# Substitutions in a nanobody designed against a DUF6985 domain-containing protein

Target, a DUF6985 domain-containing protein from Rhodobacterales: MNKTDALKVLMTAQKGFINKTVDEVGVPFLTGVSLPIRFFAEEIDLDLAADAIARFSRTSPSSRNLIQDHLFRAAQQSFEDCSCDFDSPQDQLDWESESTGRFNAAKVPTTSSEIWSLVKFNAIHIAPGGSAMHGQYVLKVSGECAWDGEHGVAVTFAGDGRLVGVGEA

Starting nanobody, numbered sequentially along the chain: QVKLQESGGGLVQPGGSLRLSCASSVPIDDINVMGWYRQAPGKQRELVAGITMFDGTVYADSVKGRFTISRDDAKNTVFLQMNSLTTEDTAVYYCNARVREDGPRQDYWGQGTQVTVSS

The two are predicted to dock like this:
């Protein structure tokens, strides 16, 4: 999409604690998937945000392979850390933490390509990236994953379209 | 906000069956973890069964083989089929949904439905 189309999407936002657009943006590394934009209105310049979204929308779909590998490693790390996340009595009693661990063990992918059936992305968050990003905007494609029901998953891009990483939502 | 409404509780004889339903006010297809808890008088609330959007299920040891959790995203409903009921299953059953709205998860609870197993 071009900058004008990206600005039109941003202008559809319904106000709330976080603004959420009605219209959606195609996600290049997700075949046939488009997602709404979420943002704090007071934190972004809509004109500059539209530039960042337009650049994101034109990123190569070939990033999918690198993202797949990062997601797979994140899932593996979560399985290794799952028993260590129960550091308090509340965590030990919280069925989500225990159930996520059991769900993760039951759904461990054997190949990295299987990871795509274990995620569901639902939004693109846009925010200023701060000094580490030299004032560039950050775009987080976020959602649910099978290995972390508490925090979910995000794939992070810099405003120039560079893949930054994979982490918690 | 998510509102959950349980139904299907009641009085049943030992060895009988009930099917609980939990209807959501919003689509559940983006809600990862949903489940059923129960609380008997004088006891702490305990997990009965959980289900994820990725086909994962978990059951308390006391109900394995007798209870089956399922979800129907098209109907925005989670079900608990309870078979071979005993008096130990007498409790208020609560539906739970774990939702991330703007950060860490938030828990939403139904009002509960009474299940009484008595001869």
């Amino acid at each position: 999409m071009n900058k004008t189309d990206a600005l039109k999407v941003l202008m559809t936002a319904q106000k709330g604690f976080i603004n959420k657009t009605v219209d959606e943006v195609g996600v290049p590394f997700l075949t046939g998937v488009s997602l709404p934009i979420r943002f704090f209105a007071e934190e972004i310049d809509l004109d500059l945000a539209a530039d960042a979204i337009a650049r994101f929308s034109r990123t190569s779909p070939s990033s999918r392979n690198l993202i797949q590998d990062h997601l797979f490693r994140a899932a593996q790390q979560s399985f290794e850390d799952c028993s260590c996340d129960f550091d308090s009595p509340q965590d030990q009693l919280d069925w989500e933490s225990e159930s996520t661990g059991r769900f993760n063990a039951a759904k461990v992918p054997t190949t990295s390509s299987e990871i795509w059936s274990l995620v569901k992305f639902n939004a693109i968050h846009i925010a200023p990236g701060g000094s580490a990003m030299h004032g560039q905007y950050v775009l987080k494609v976020s959602g649910e994953c099978a290995w972390d029901g508490e925090h979910g998953v995000a794939v992070t891009f810099a405003g120039d379209g560079r893949l930054v990483g994979v982490g918690e939502a | 906000q998510v509102k959950l409404q349980e139904s299907g509780g009641g009085l049943v004889q030992p060895g009988g069956s009930l099917r609980l339903s939990c209807a959501s006010s919003v689509p559940i297809d983006d809600i990862n973890v949903m489940g059923w808890y129960r609380q008997a008088p004088g006891k702490q609330r305990e997990l009965v069964a959980g289900i994820t959007m990725f086909d994962g299920t978990v059951y308390a040891d006391s109900v394995k083989g007798r209870f089956t959790i399922s979800r129907d995203d098209a109907k925005n409903t989670v079900f608990l089929q309870m078979n071979s009921l005993t008096t130990e299953d007498t409790a208020v059953y609560y539906c739970n949904a774990r939702v991330r709205e703007d950060g860490p998860r938030q828990d939403y609870w139904g009002q509960g439905t009474q299940v009484t197993v008595s001869s």

All structures and changes in binding described here were computed, and none was measured.

## CDR2 and CDR3 contacts

The first candidate combined T57→E in CDR2 with R105→N in CDR3, and its predicted affinity was far lower than that of the starting design. Binder R105 had formed salt bridges with target D94 and E96 and rested against E150, whereas T57 only grazed target F103. The candidate could not be placed reliably on the target. Removing a long, positive side chain from an acidic patch was a plausible cause, although the added glutamate may have contributed. Neither substitution was kept.

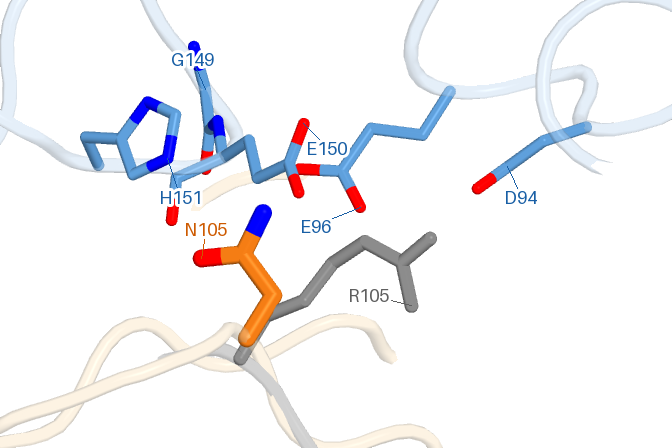
R105→N overlaid on the earlier pose near target D94, E96 and E150, with the old side chain gray, the new one orange and target residues blue. Dashes in these pictures mark polar contacts in a single prediction; the text goes by what most predictions agree on, which may be fewer bonds.

G50→S, in CDR2 of the starting design, was predicted to destabilize the complex severely. The glycine had only marginal contact with target F103, and no dependable binding pose emerged with serine. So slight a contact did not explain the result, though there may have been little room for a side chain.

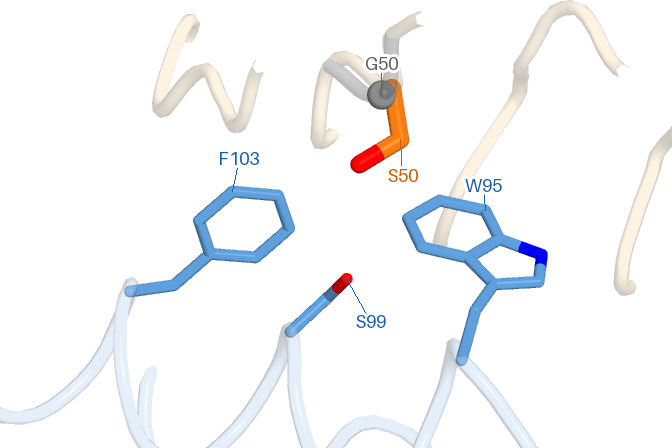
G50→S overlaid on the earlier pose near target W95, S99 and F103.

With F54→V, also in CDR2, the nanobody was expected to be a much weaker binder. The phenyl ring had lain against target L118, V119, E144, C145 and A146, and the valine candidate had no well-defined pose. A short, branched side chain probably could not cover this largely nonpolar patch. The starting design remained the best so far.

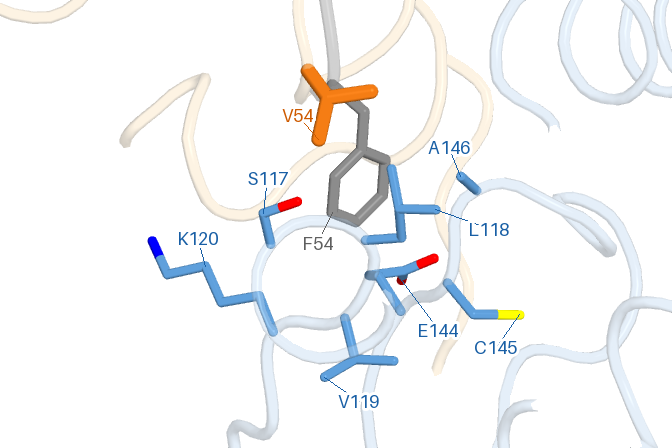
F54→V overlaid on the earlier pose beside target L118, V119, E144, C145 and A146.

Pairing D55→E in CDR2 with R98→K in CDR3 gave a better predicted binder. Binder D55 had scarcely reached target K107, but glutamate, one methylene longer, formed a salt bridge with it. Binder R98 had rested on target W95, while K98 had no consistent partner. The pose also shifted, with binder R100 gaining a hydrogen bond to the backbone of target E150 and binder R105 settling against target G149. The new salt bridge offered a reasonable explanation, but the substitutions were not tested separately. Both were carried forward in what became the best design so far.

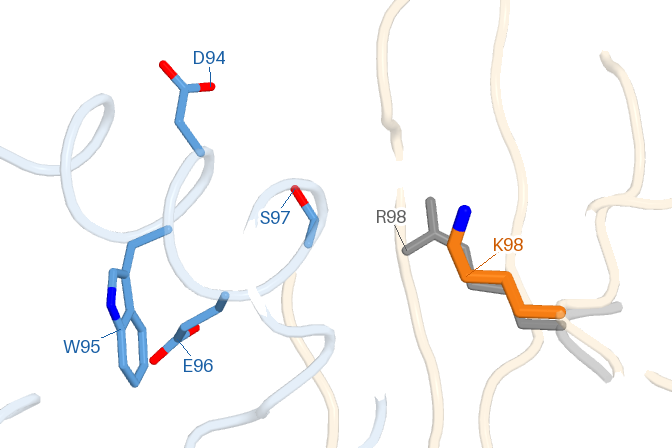
R98→K near target D94, W95, E96 and S97.

## Side chains across the CDR loops

For V33→L in CDR1 together with Y59→F in CDR2, the predicted effect was strongly negative. Binder V33 had been in faint contact with target G149, as had binder Y59 with target L93, and the candidate yielded no trustworthy pose. These contacts did not reveal whether the larger leucine or the missing tyrosine hydroxyl mattered more. Both changes were dropped.

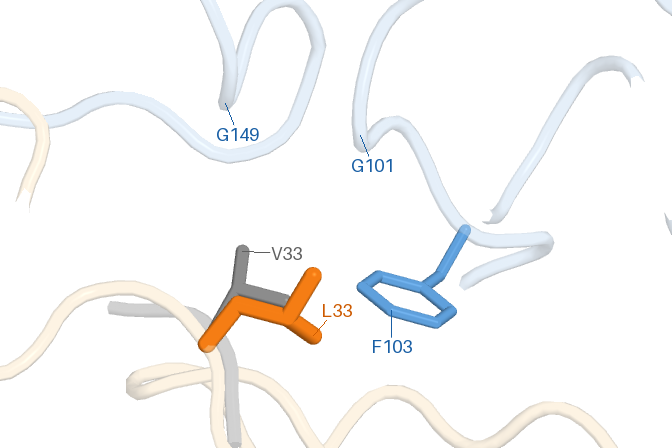
V33→L overlaid on the earlier pose near target G101, F103 and G149.

K98→V, in CDR3, left predicted affinity far below that of the best design so far. The lysine had made no persistent contact with the target, yet with valine the pose became uncertain, so no lost contact accounted for the outcome. Because arginine and lysine had both supported a defined pose, length or positive charge here may have helped to shape the loop or complement nearby acidic residues of the target. K98 stayed.

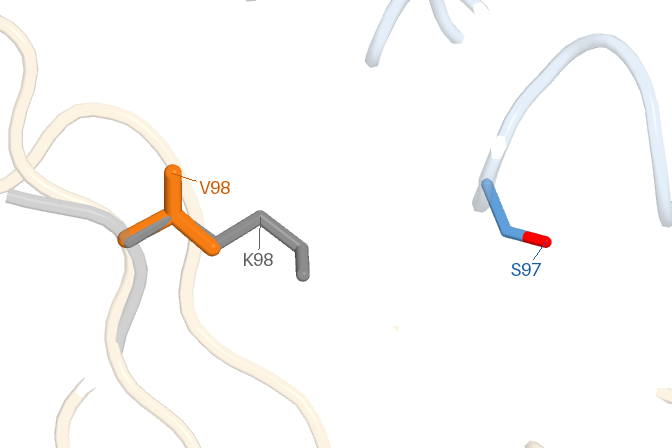
K98→V overlaid on the earlier pose near target S97.

The CDR2 candidate carrying I51→L and F54→W was a much poorer predicted binder. Neither isoleucine nor leucine at position 51 touched the target consistently. W54 retained the partners of F54 and also reached target K120, but the pose moved. Binder V33 came against target S97 and binder R100 against target E144, while binder R105 lost its hydrogen bond to the target G149 backbone and its contact with E150. The bulkier ring may have displaced the nanobody, or L51 may have altered the loop. The pair was not retained.

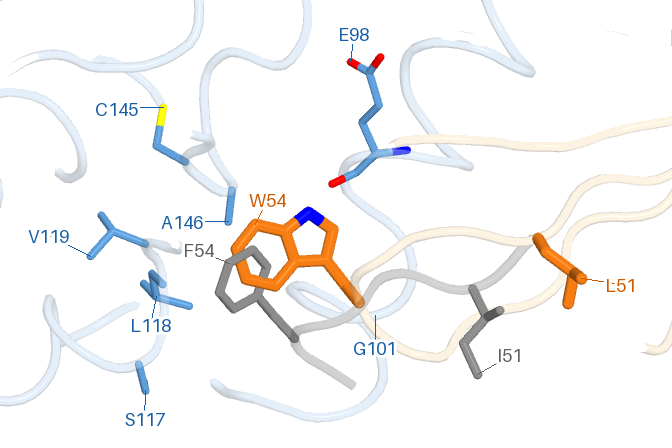
F54→W and I51→L, with target residues including L118, V119, C145 and A146.

D102→I in CDR3 was predicted to stabilize the complex relative to the best design so far. The aspartate had touched target I18 and formed a salt bridge with R38. Isoleucine gave up that bridge and nestled against target I18, R38, F40 and H125. The site apparently favored nonpolar packing over charge pairing, which would be reasonable given its aliphatic and aromatic groups and the cost of removing water from a carboxylate. This candidate, now carrying E55, K98 and I102, became the best design so far.

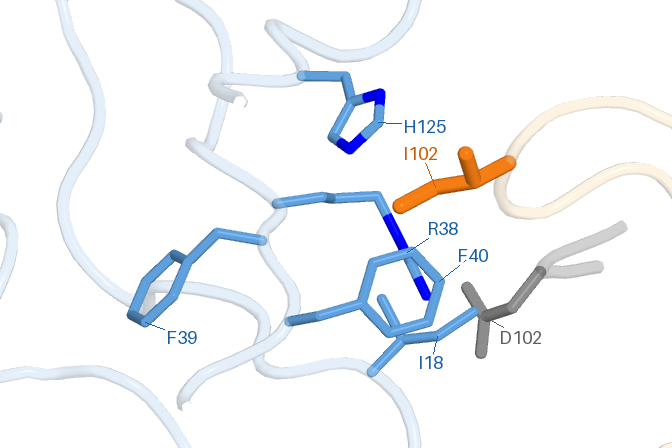
D102→I among target I18, R38, F40 and H125.

## Around target K120 and R38

Combining D29→F in CDR1 with F54→L in CDR2 was expected to make a far weaker binder. By this stage binder D29 held target K120 through both a backbone hydrogen bond and a salt bridge, while binder F54 still covered the patch around target L118 and C145. No convincing pose was found for the candidate. It had lost a negative charge at one site and an aromatic ring at the other, and either might have been responsible. Neither change was adopted.

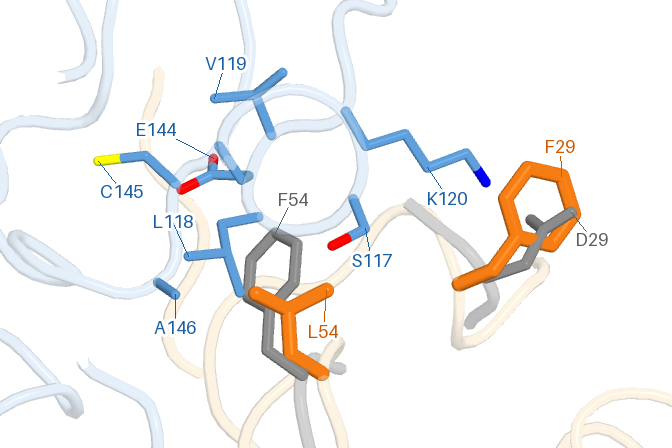
F54→L and D29→F overlaid on the earlier pose, with target residues including L118, K120, E144 and C145.

Predicted affinity was also much lower for D29→S alone. Serine preserved the backbone hydrogen bond to target K120 but could not form the salt bridge. This suggested that the negative charge itself mattered at position 29, in agreement with the phenylalanine candidate. D29 was retained.

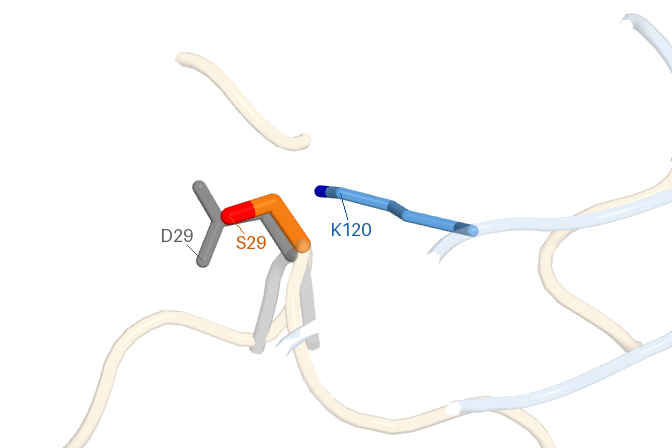
D29→S beside target K120.

E55→D in CDR2 and E101→Y in CDR3 together had a large negative predicted effect. Shortening binder residue 55 removed the salt bridge to target K107. Binder E101 had only brushed target I18 and R38, and Y101 made a backbone hydrogen bond with R38. Binder N32 gained a hydrogen bond to target E144, against which binder R100 now also rested. These additions did not compensate in the prediction, and the decline could not be assigned to either substitution. The best design so far was unchanged.

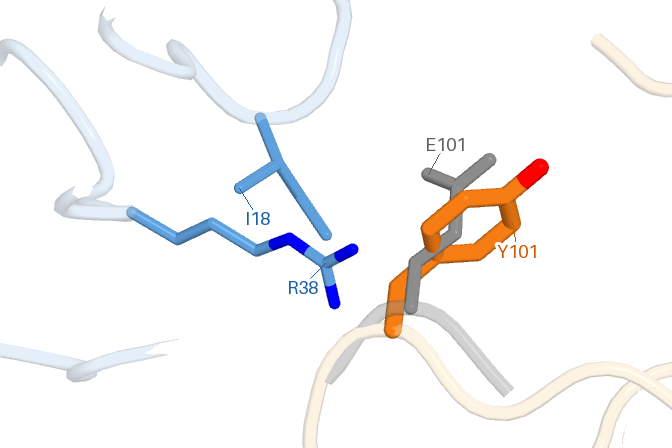
E101→Y near target I18 and R38.

A candidate with M34→L in CDR1 and M53→Y in CDR2 was predicted to destabilize the complex greatly, and was set aside. Binder M34 had been at the fringe of target W95, whereas binder M53 lay against target K120 and E144. The new pose could not be established with confidence. A rigid ring may have fitted beside those long side chains less readily than flexible methionine, but an effect of L34 on the nanobody's own packing was also possible.

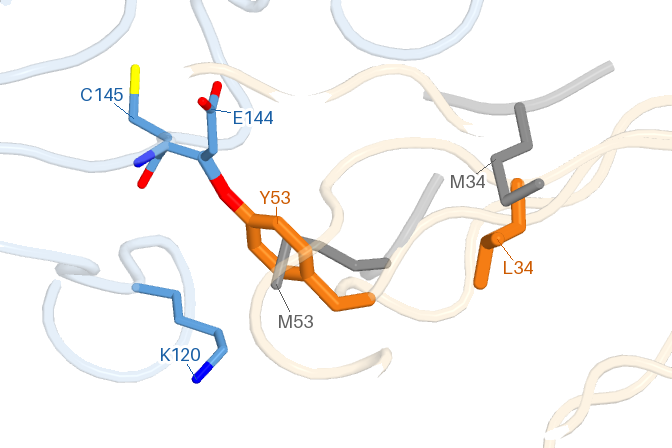
M53→Y and M34→L, with target K120, E144 and C145.

D30→N, in CDR1, left predicted affinity essentially unchanged. The salt bridge to target K120 became a hydrogen bond, and the asparagine also touched target N122. Elsewhere, binder V33, L47 and V58 lost contact with target W95, while L47 met target S97 and V58 met target L93. Charge seemed less important at position 30 than at 29, perhaps because D29 still paired with the lysine. With no predicted gain, D30 was kept.

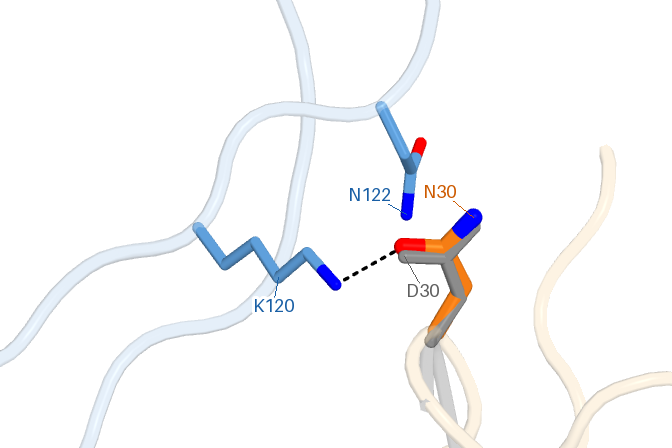
D30→N beside target K120 and N122.

## The CDR3 tip and the contact with target K107

E55→G in CDR2, combined with the reversion I102→D in CDR3, produced a poorer predicted binder than the best design so far. Glycine could not form the salt bridge to target K107. D102 recovered its bridge to target R38 and still touched I18, but lacked the packing against F40 and H125. As the pose shifted, binder V33, L47 and V58 left target W95, binder L47 reached target L93, and binder R105 paired with target E98. The result agreed with the earlier preference for I102, although the share due to G55 was unresolved. Both substitutions were discarded.

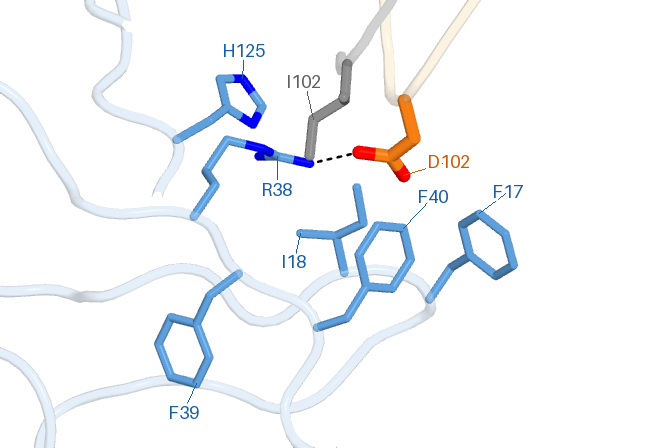
I102→D among target I18, R38, F40 and H125.

With E101→P in CDR3, the nanobody was expected to be a considerably weaker binder, so E101 was kept. The glutamate's light contacts with target I18 and R38 were reduced to a light contact with R38, and binder R105 no longer rested on target G149. These small differences did not readily explain so large an effect. Proline may have constrained the loop, and the loss of a negative charge near target R38 would fit both this result and that with tyrosine.

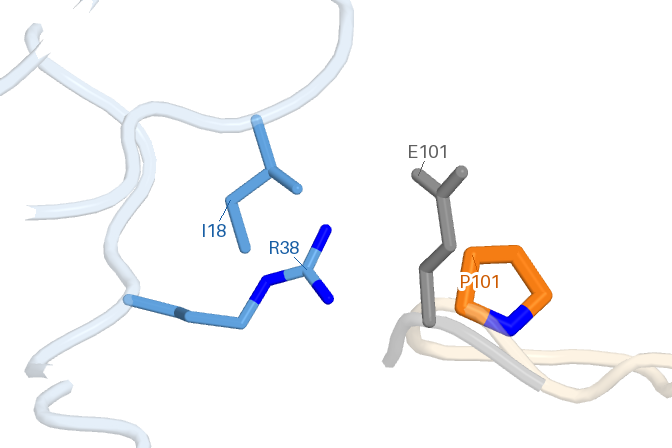
E101→P near target I18 and R38.

## The interface as a whole

The best design overall carried D55→E, R98→K and D102→I. Its predicted affinity was far higher than that of the starting nanobody, and its interface was modelled with confidence.

Its sequence was: QVKLQESGGGLVQPGGSLRLSCASSVPIDDINVMGWYRQAPGKQRELVAGITMFEGTVYADSVKGRFTISRDDAKNTVFLQMNSLTTEDTAVYYCNAKVREIGPRQDYWGQGTQVTVSS

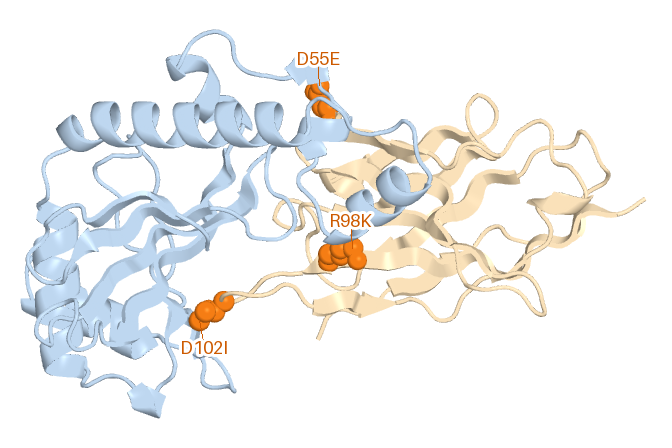
The whole final complex, with the target pale blue, the nanobody pale orange and the side chains that differ from the start shown as orange spheres.

The predictions favored a nanobody that combined well-placed charges with closely fitted nonpolar side chains. Target K120 was best met by an acidic residue at binder position 29, while position 30 accepted aspartate or asparagine. Glutamate at 55 reached target K107 where aspartate did not. Isoleucine at 102 was preferred to aspartate against target I18, R38, F40 and H125. Phenylalanine at 54 suited the patch formed by target L118, V119 and E144 to A146, as every candidate with a smaller or larger residue there was a much poorer predicted binder, though only valine was tested alone.

The favored design also kept binder R100 paired with target E144 and hydrogen-bonded to the target backbone from G149 to H151, with binder R105 against G149 and E150. Binder M53 lay on target K120 and E144, and binder V33, L47, T52 and V58 gathered around target W95. The contributions of these residues were not isolated.

The predictions argued against removing the charge at position 29, replacing F54, or introducing serine at 50, valine at 98 or proline at 101. Those last positions hardly touched the target, so sparse contact was no assurance that a residue could be freely changed.